# Changing a nanobody against trehalose 6-phosphate phosphatase

The target is a bacterial trehalose 6-phosphate phosphatase, an enzyme that removes phosphate to release the sugar trehalose. The binder is a 121-residue nanobody.

Target sequence: MKDLFKSLPELSKKLFTAKGCLVMLDFDGTLSPLAKTPSLAYLPKTNKEILKKISRLAQTAIVSGRGLSDIKQKIGIKGLIYSGNHGLEWQIGSERGKIKLPATILRAMALANKRLTNLRKGYPGALLENKGLTLSLHYRLVSSNLREQLLKEAREIVSTFQKQRLLAMNEDKKTLEIRPHLRWNKGHWVKFLRKKLGKQLLPIYIGDSTADEDVFKILKSGITIKVGKGCDGKAKYLCRDIKQVNLFLNWLSTKL

Starting nanobody: QVQLVESGGGLVQAGGSLRLSCAASGFDFDVWRMEWYRQAPGKEREGVARINPDGHGTRYADSVKGRFTISRDNAKNTVYLQMNSLKPEDTAVYYCNVVNTRNGRPPQEYWGQGTQVTVSA

A model of the two together, with the target as the first chain:
Amino acid sequence: MKDLFKSLPELSKKLFTAKGCLVMLDFDGTLSPLAKTPSLAYLPKTNKEILKKISRLAQTAIVSGRGLSDIKQKIGIKGLIYSGNHGLEWQIGSERGKIKLPATILRAMALANKRLTNLRKGYPGALLENKGLTLSLHYRLVSSNLREQLLKEAREIVSTFQKQRLLAMNEDKKTLEIRPHLRWNKGHWVKFLRKKLGKQLLPIYIGDSTADEDVFKILKSGITIKVGKGCDGKAKYLCRDIKQVNLFLNWLSTKL
Amino acid sequence: QVQLVESGGGLVQAGGSLRLSCAASGFDFDVWRMEWYRQAPGKEREGVARINPDGHGTRYADSVKGRFTISRDNAKNTVYLQMNSLKPEDTAVYYCNVVNTRNGRPPQEYWGQGTQVTVSA
Repeated sequence: MKDLFKSLPELSKKLFTAKGCLVMLDFDGTLSPLAKTPSLAYLPKTNKEILKKISRLAQTAIVSGRGLSDIKQKIGIKGLIYSGNHGLEWQIGSERGKIKLPATILRAMALANKRLTNLRKGYPGALLENKGLTLSLHYRLVSSNLREQLLKEAREIVSTFQKQRLLAMNEDKKTLEIRPHLRWNKGHWVKFLRKKLGKQLLPIYIGDSTADEDVFKILKSGITIKVGKGCDGKAKYLCRDIKQVNLFLNWLSTKL
Repeated sequence: QVQLVESGGGLVQAGGSLRLSCAASGFDFDVWRMEWYRQAPGKEREGVARINPDGHGTRYADSVKGRFTISRDNAKNTVYLQMNSLKPEDTAVYYCNVVNTRNGRPPQEYWGQGTQVTVSA
């Protein structure tokens, strides 16, 4: 990965020759500091202001693991494109859409939700977030000596549904995520969006997590930016933190 | 129906100046990015200059920086290209182009018929 800010001259040339841009951003850890709980995350005013400006200059999408209603509320900007639940639901203009799930998967998710709700009661600091189409078990506030046992029991609960190929699990950033067993992720949704809006748009994607790697892998000719430490992954450019994301977006607004 | 009409082209000696105009109708002009392109004989069409809907974000090809200035008058639905210090290599058909910037919709792109600029040595 190249340093983002040492690469601005080459990006400026690419942005000039582009017919238009599709700017896509994650929220948690990209536009917002990671918070102790999902409810405490917020969009800093400086990032809200620059997103409004960019949305008048380029197609602008928020691509989040949060539920669609939650991310729309957290961003609070009318007219953006929103993707929620890792691409399982979205709003593009006036069109709302979601992936239709089989009844067997919906029942498995409901049972997993019930069992995990009971489980978390024995683990102070554990938070279970039901996002409608996915579940997130947040354990950042759980004592470090209890985390392993919580995760063991949570995996046992979900394992029956994994064996049936109904549910899948991922872990990232002190969260165990339970999802439908589908070949559908942020990358698939980004491909869908690009086909809908036109592939001639230069894609720009900024993200910080394992889920964002699914997008980096598919955007071969785009501008892909990893936020945070480490050189691992498929993004082309690296920036350190959300402050550098804000600086880049301000620079980008002068080049759109 | 969308219409873009270029004017102001012609023959000029090297070192001279021309001002191109593109009159636009049939759409909401102040939400659209406006661009000038040019195409010399036997070459691909290339971007020359562009201007954002609010008039503040301007960009230029390296070959014309410092010589050409793009501007827009949203009240008159017109975009301009002021071309100074013209060179024979600026000889081309100049096209006005408009791209819809509305979020969540496929981009809509329209072209004018072009105006000939010929720069003699």

The site on the target includes a helix end and loop around F16 and K19, a helix-to-strand stretch from S55 to T60, and the C-terminus, S253 to L256. Numbering is sequential along each chain and follows no antibody scheme.

All structures and binding effects here are model predictions, and experiments might show otherwise. Each step changes the parent sequence, meaning the best design so far, and is compared with it.

## Step 1: R105M and P106Y

Predicted affinity after R105M and P106Y stands far below that of the parent sequence. In the parent's CDR3, R105 hydrogen-bonds through its backbone to target Q59, and P106 grazes target K196 and L197. The variant cannot be placed reliably on the target. Replacing a rigid proline with a bulky tyrosine may disturb the loop, but either change could be responsible. Neither is kept.

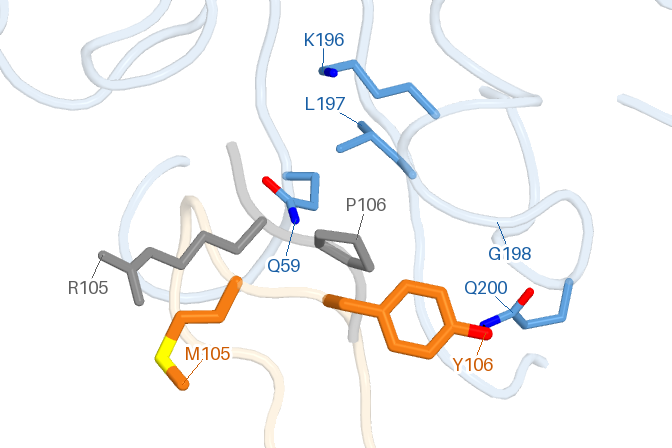
R105M and P106Y near target Q59, K196 and L197, with old side chains gray, new ones orange and target residues blue. Each close-up shows one of several predicted models, with close polar atoms joined by dashes; the text goes by what most predictions agree on, which may be fewer bonds.

## Step 2: R50F and N103S

R50F with N103S is a large predicted regression, so the parent sequence stays. In CDR2, R50 packs against target F16 and hydrogen-bonds to the backbone of target L15, F16 and K255. In CDR3, N103 rests on target Q59 and bonds to the backbone of target T60. No dependable pose emerges, perhaps because phenylalanine cannot donate those bonds and serine has less reach.

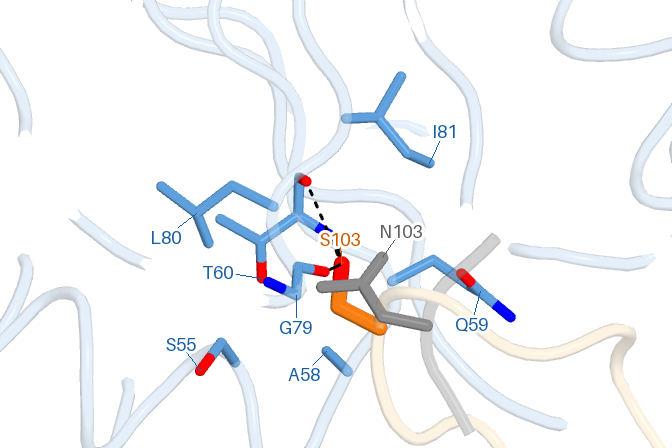
N103S near target S55, A58, Q59 and T60.

## Step 3: P107M and E109Q

Introducing P107M and E109Q into CDR3 is expected to lower binding, and both are dropped. Where P107 rests on target L201, methionine also reaches target K19 and Q200 and adds a backbone bond to target L197. However, neutral Q109 gives up the salt bridge to target K19, while binder R50 and R59 lose contacts with target F16 and S12, respectively. These losses may outweigh the extra packing.

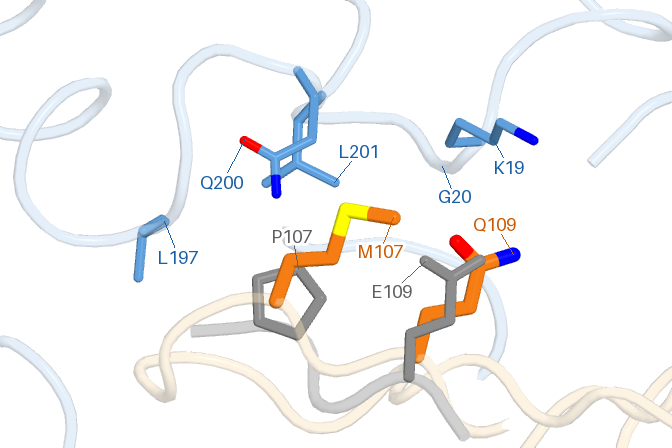
P107M and E109Q near target K19, L197, Q200 and L201.

## Step 4: R50K

The model reports improved binding for R50K, which is carried forward. Lysine keeps the packing and backbone bond with target F16, trading the bonds to target L15 and K255 for one to A18. Its compact charged tip may better suit the carbonyls exposed at this helix end. Binder R33 and R59 also gain bonds to the backbone of target L57 and L256, respectively, although R59 lets go of target S12.

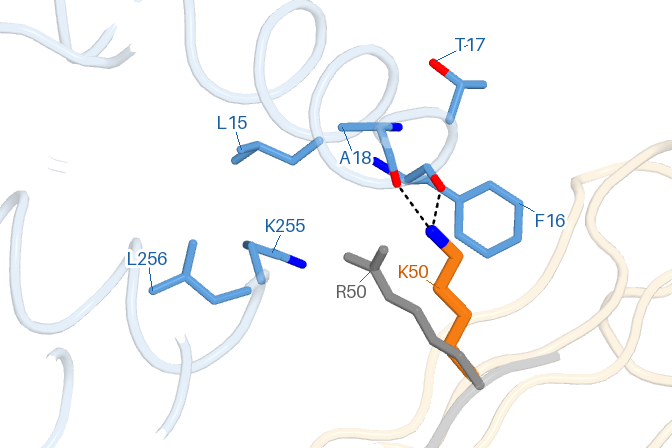
R50K near target L15, F16, A18 and K255.

## Step 5: R102Q and N103Q

The R102Q and N103Q variant is predicted to bind more strongly and becomes the parent sequence. Binder position 102 keeps its backbone bond to target Q59. N103 bonds to the backbone of target T60 and G79, whereas the longer Q103 bonds to that of S55, A58 and T60 and nestles against Q59, T60 and G79. That extra reach is a plausible explanation, though neither change is tested alone.

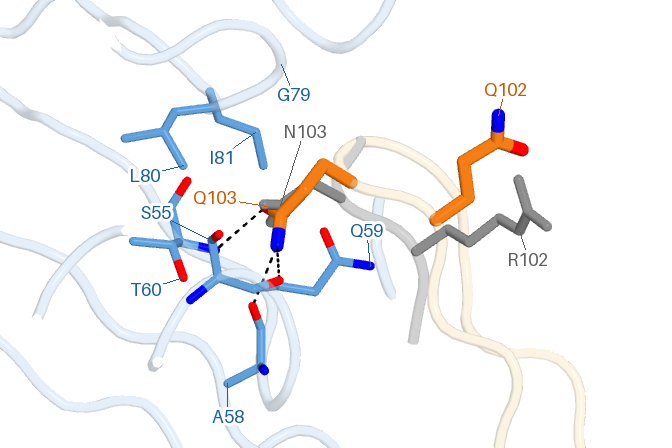
R102Q and N103Q near target S55, A58, Q59, T60 and G79.

## Step 6: K50F

Against the parent sequence, K50F loses heavily on predicted affinity and is set aside. Phenylalanine still lies against target F16 but cannot bond to its backbone. Binder R33, N52 and A61 lose contacts too, and a regained salt bridge from binder E109 to target K19 does not compensate. This single change suggests that position 50 needs a hydrogen-bond donor as well as packing.

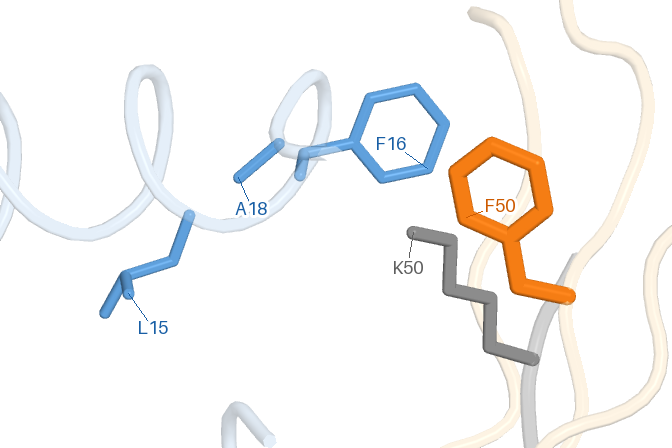
K50F near target L15, F16 and A18.

## Step 7: Q102F and P106I

Computed affinity after Q102F and P106I stands about level with that of the parent sequence, which is retained. F102 keeps the bond to target Q59, as a bond made by the binder's backbone can survive a side-chain swap. Isoleucine sits against target L197 just as proline does, so the pair largely reproduces the existing contacts.

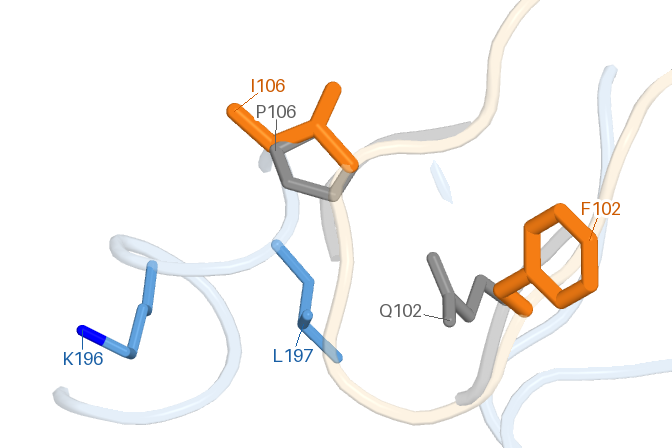
Q102F and P106I, with target K196 and L197.

## Step 8: E109D

E109D brings essentially no predicted change and is not adopted. In this parent, E109 only brushes target K19, and the shorter aspartate does the same with the same charge. Binder N52 and P53 lose contacts with target S253 and L57, respectively, at no apparent cost.

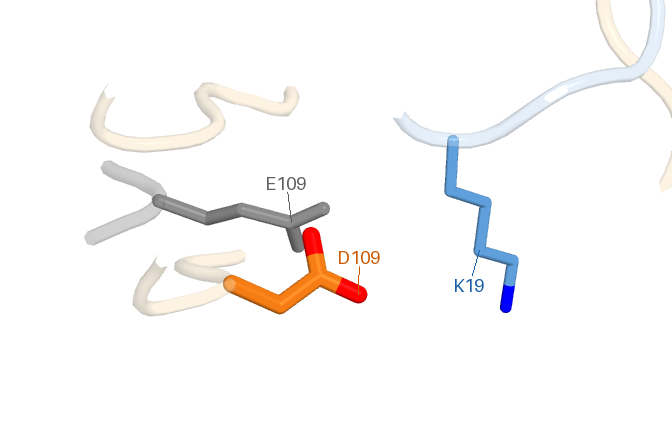
E109D beside target K19.

## Step 9: V48G and P106L

Introducing V48G and P106L is expected to lower binding, so neither is kept. Framework position 48 only skims target F16 before and after, and L106 preserves proline's packing with target L197. The contacts do not explain the loss. Glycine may loosen the framework, but that is conjecture.

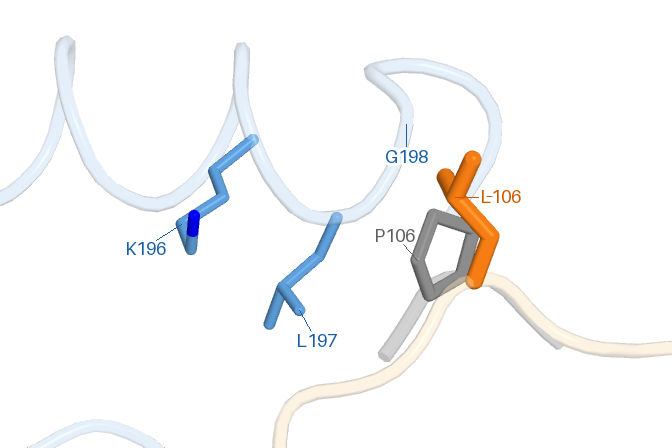
P106L near target K196, L197 and G198.

## Step 10: R105N and P107E

The model reports roughly unaltered binding for R105N with P107E, and the parent sequence stays. N105 retains the backbone bond to target Q59, suggesting that arginine's charge is dispensable here. E107 gives up proline's packing with target L201 and merely grazes target K19 and Q59. New packing of binder T101 against target A58 may offset that loss.

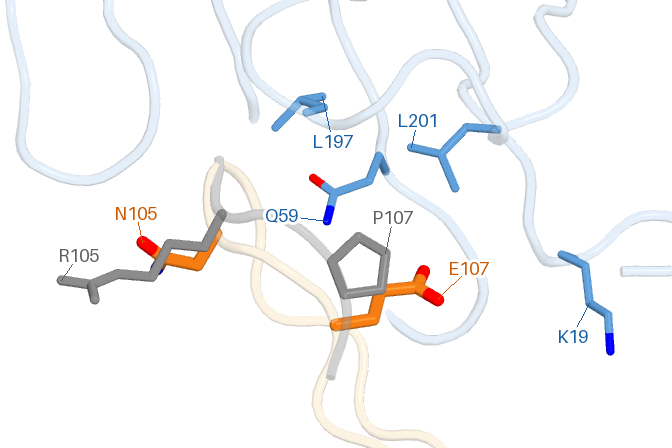
R105N and P107E near target K19, Q59, L197 and L201.

## Step 11: K50A and Q103G

The K50A and Q103G variant is predicted to bind far less strongly and is discarded. Alanine lacks the amine that bonds to target F16, and glycine has no side chain to reach the backbone of target S55, A58 and T60. No reliable pose is found, consistent with removing polar anchors from CDR2 and CDR3 together, though their shares cannot be separated.

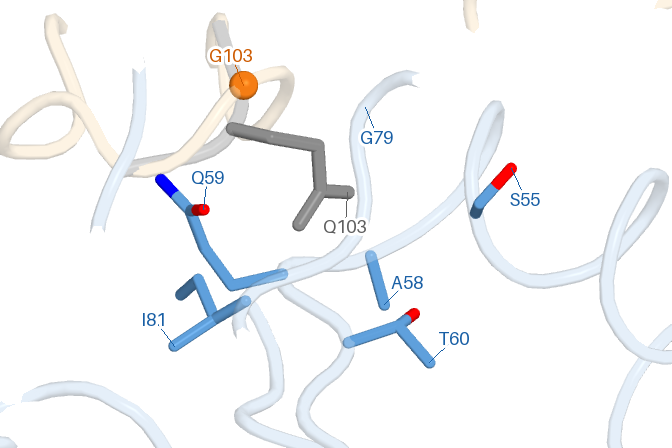
Q103G near target S55, A58, Q59 and T60.

## Step 12: K50Y and P53S

Against the parent sequence, K50Y with P53S loses badly on modelled affinity and is dropped. Y50 gives up lysine's hold on target F16 and only brushes target L256, while S53 loses proline's snug contact with target L57. Binder R33, N52 and R59 shed contacts as well. Tyrosine can donate a hydrogen bond, but its stiff ring may put the hydroxyl in the wrong place.

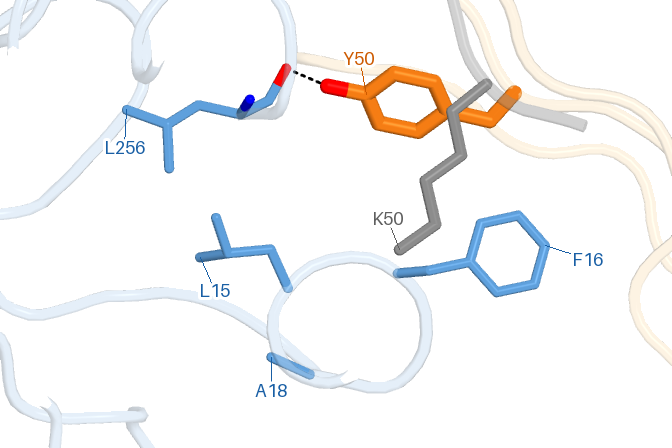
K50Y near target L15, F16, A18 and L256.

## Step 13: K50L and Q102S

Predicted affinity after K50L and Q102S stands far below that of the parent sequence, which remains. S102 keeps the backbone bond to target Q59. Leucine, like phenylalanine, packs against target F16 without bonding to it. Binder R33 shifts from target L57 and L256 to A18, and binder N52 releases target S253. Because position 102 accepts quite different residues, K50L is the likelier cause.

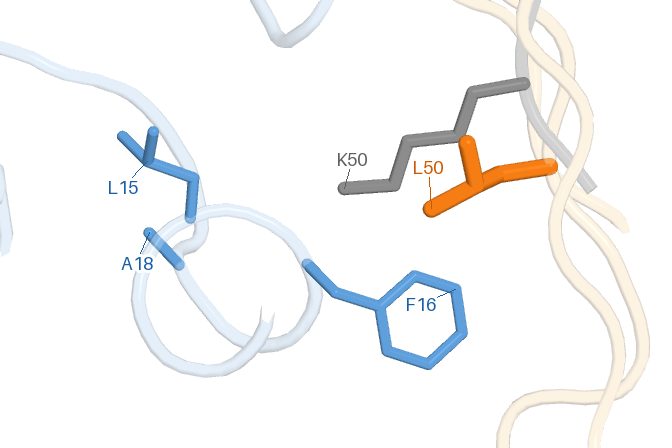
K50L near target L15, F16 and A18.

## Step 14: K50D and G104M

K50D with G104M is a large predicted regression, and neither change is kept. The variant has no trustworthy pose. Aspartate puts a negative charge where lysine bonds to the backbone of target F16, probably facing carbonyl oxygens. Methionine may crowd the spot where the backbone of binder G104 bonds to target Q59. Either could be enough.

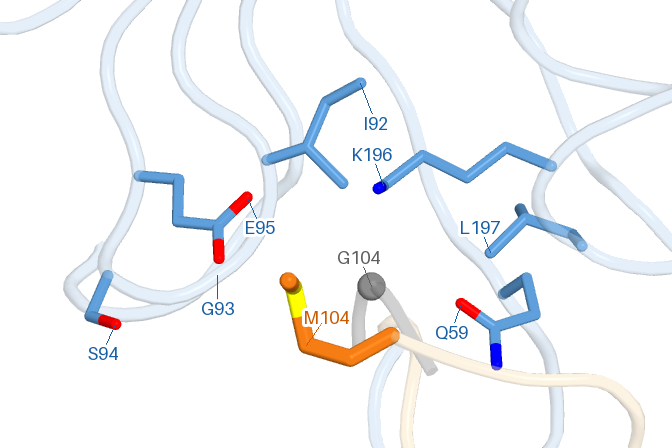
G104M near target Q59, I92 and G93, with the variant laid onto the parent's pose.

## Step 15: N52S and P53F

Introducing N52S and P53F into CDR2 is expected to lower binding, so the parent sequence stays. The shorter serine loses asparagine's bond to the backbone of target S253. Phenylalanine extends proline's packing from target L57 to R56, but binder R33 comes away from target L256. The added surface apparently does not repay the lost hold on the target's C-terminus.

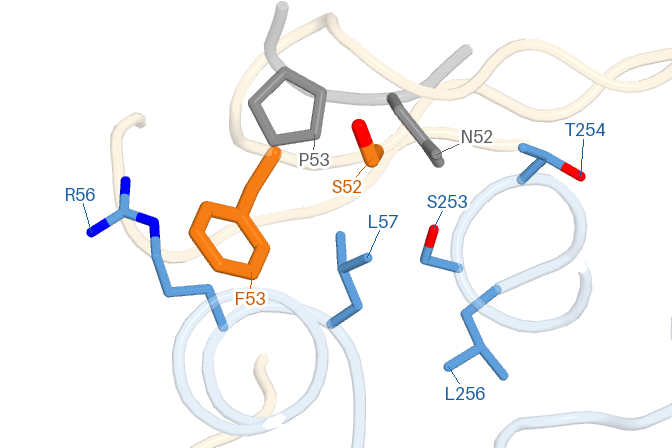
N52S and P53F near target R56, L57, S253 and L256.

## Step 16: N52Q and P107Q

The model reports improved binding for N52Q with P107Q, and both are carried forward. Q52 keeps the bond to the backbone of target S253, adds one to L256 and leans on L57. Q107 exchanges proline's packing with target L201 for a bond to the backbone of target K19, a residue that binder Y37 now also bonds to. Both flexible amides appear well suited to exposed backbone, so the credit cannot be divided.

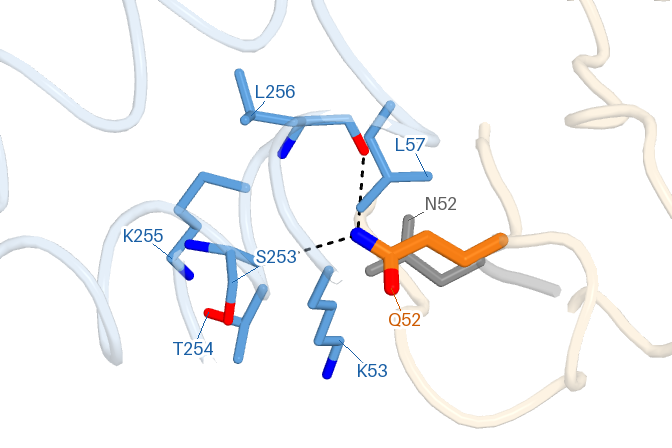
N52Q near target L57, S253 and L256.

## Step 17: Q52E

The Q52E variant is predicted to bind less strongly and is not kept. Glutamate has nearly glutamine's shape but lacks its donor group, and it holds no lasting contact with target L57, S253 or L256. Its charge may also be unwelcome near the target's terminal carboxylate. Binder R33 and P53 leave target L57, while binder G47, N97 and V99 gain contacts at target T17 or K19, suggesting a shifted pose.

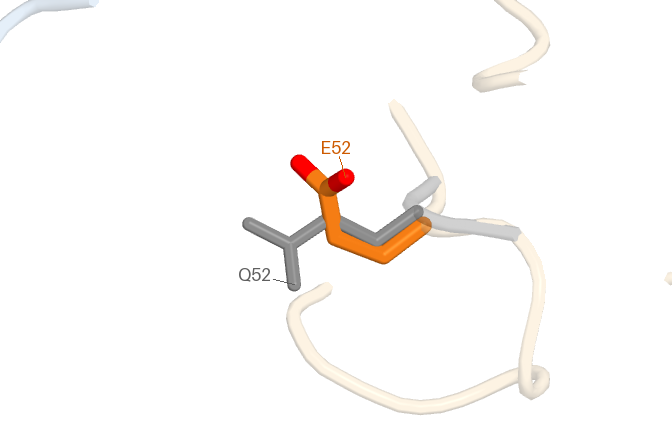
Q52E with the old binder laid onto the new pose, where no target residue is close enough to be drawn.

## The resulting design

The best design comes from step 16 and carries R50K, N52Q, R102Q, N103Q and P107Q. It is predicted to bind far better than the starting nanobody, with a confidently modelled interface.

Final nanobody: QVQLVESGGGLVQAGGSLRLSCAASGFDFDVWRMEWYRQAPGKEREGVAKIQPDGHGTRYADSVKGRFTISRDNAKNTVYLQMNSLKPEDTAVYYCNVVNTQQGRPQQEYWGQGTQVTVSA

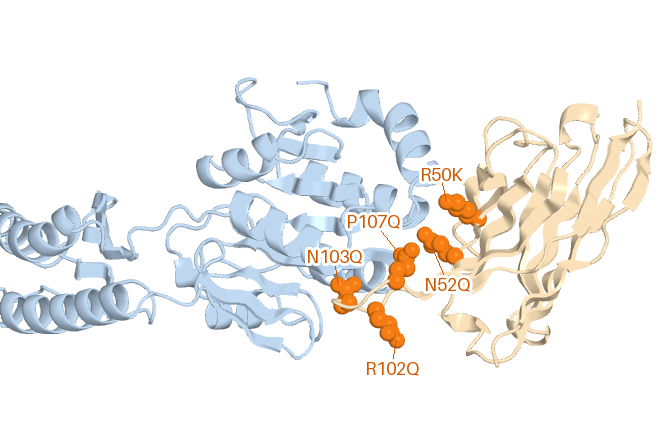
The final complex, with the target pale blue, the binder pale orange and side chains that differ from the start as orange spheres.

## What this target wants from a binder

The predictions favor long, flexible hydrogen-bond donors that reach exposed target backbone while packing against nearby side chains. Binder position 50 does best with lysine, ahead of arginine, against target F16. Glutamine is favored at binder 52, against target L57 and the C-terminus. It also appears to suit binder 103, against target S55 to T60, and binder 107, against target K19, though those positions only change in pairs.

Around these anchors, binder R33, P53 and T101 cover target L57, binder R59 and A61 flank target F16, and binder Y37 and E109 engage target K19. Binder positions 102, 104 and 105 hold target Q59 through their backbones. Positions 102 and 105 tolerate some variety, while glycine is the cautious choice at 104.

The predictions disfavor an aromatic ring at binder 50 and an acid at 52. With less certainty, because the changes come in pairs, they also argue against aliphatic or acidic residues at 50 and shortened side chains at 52 or 103. Extra hydrophobic contact is not predicted to pay when it comes with the loss of these backbone bonds.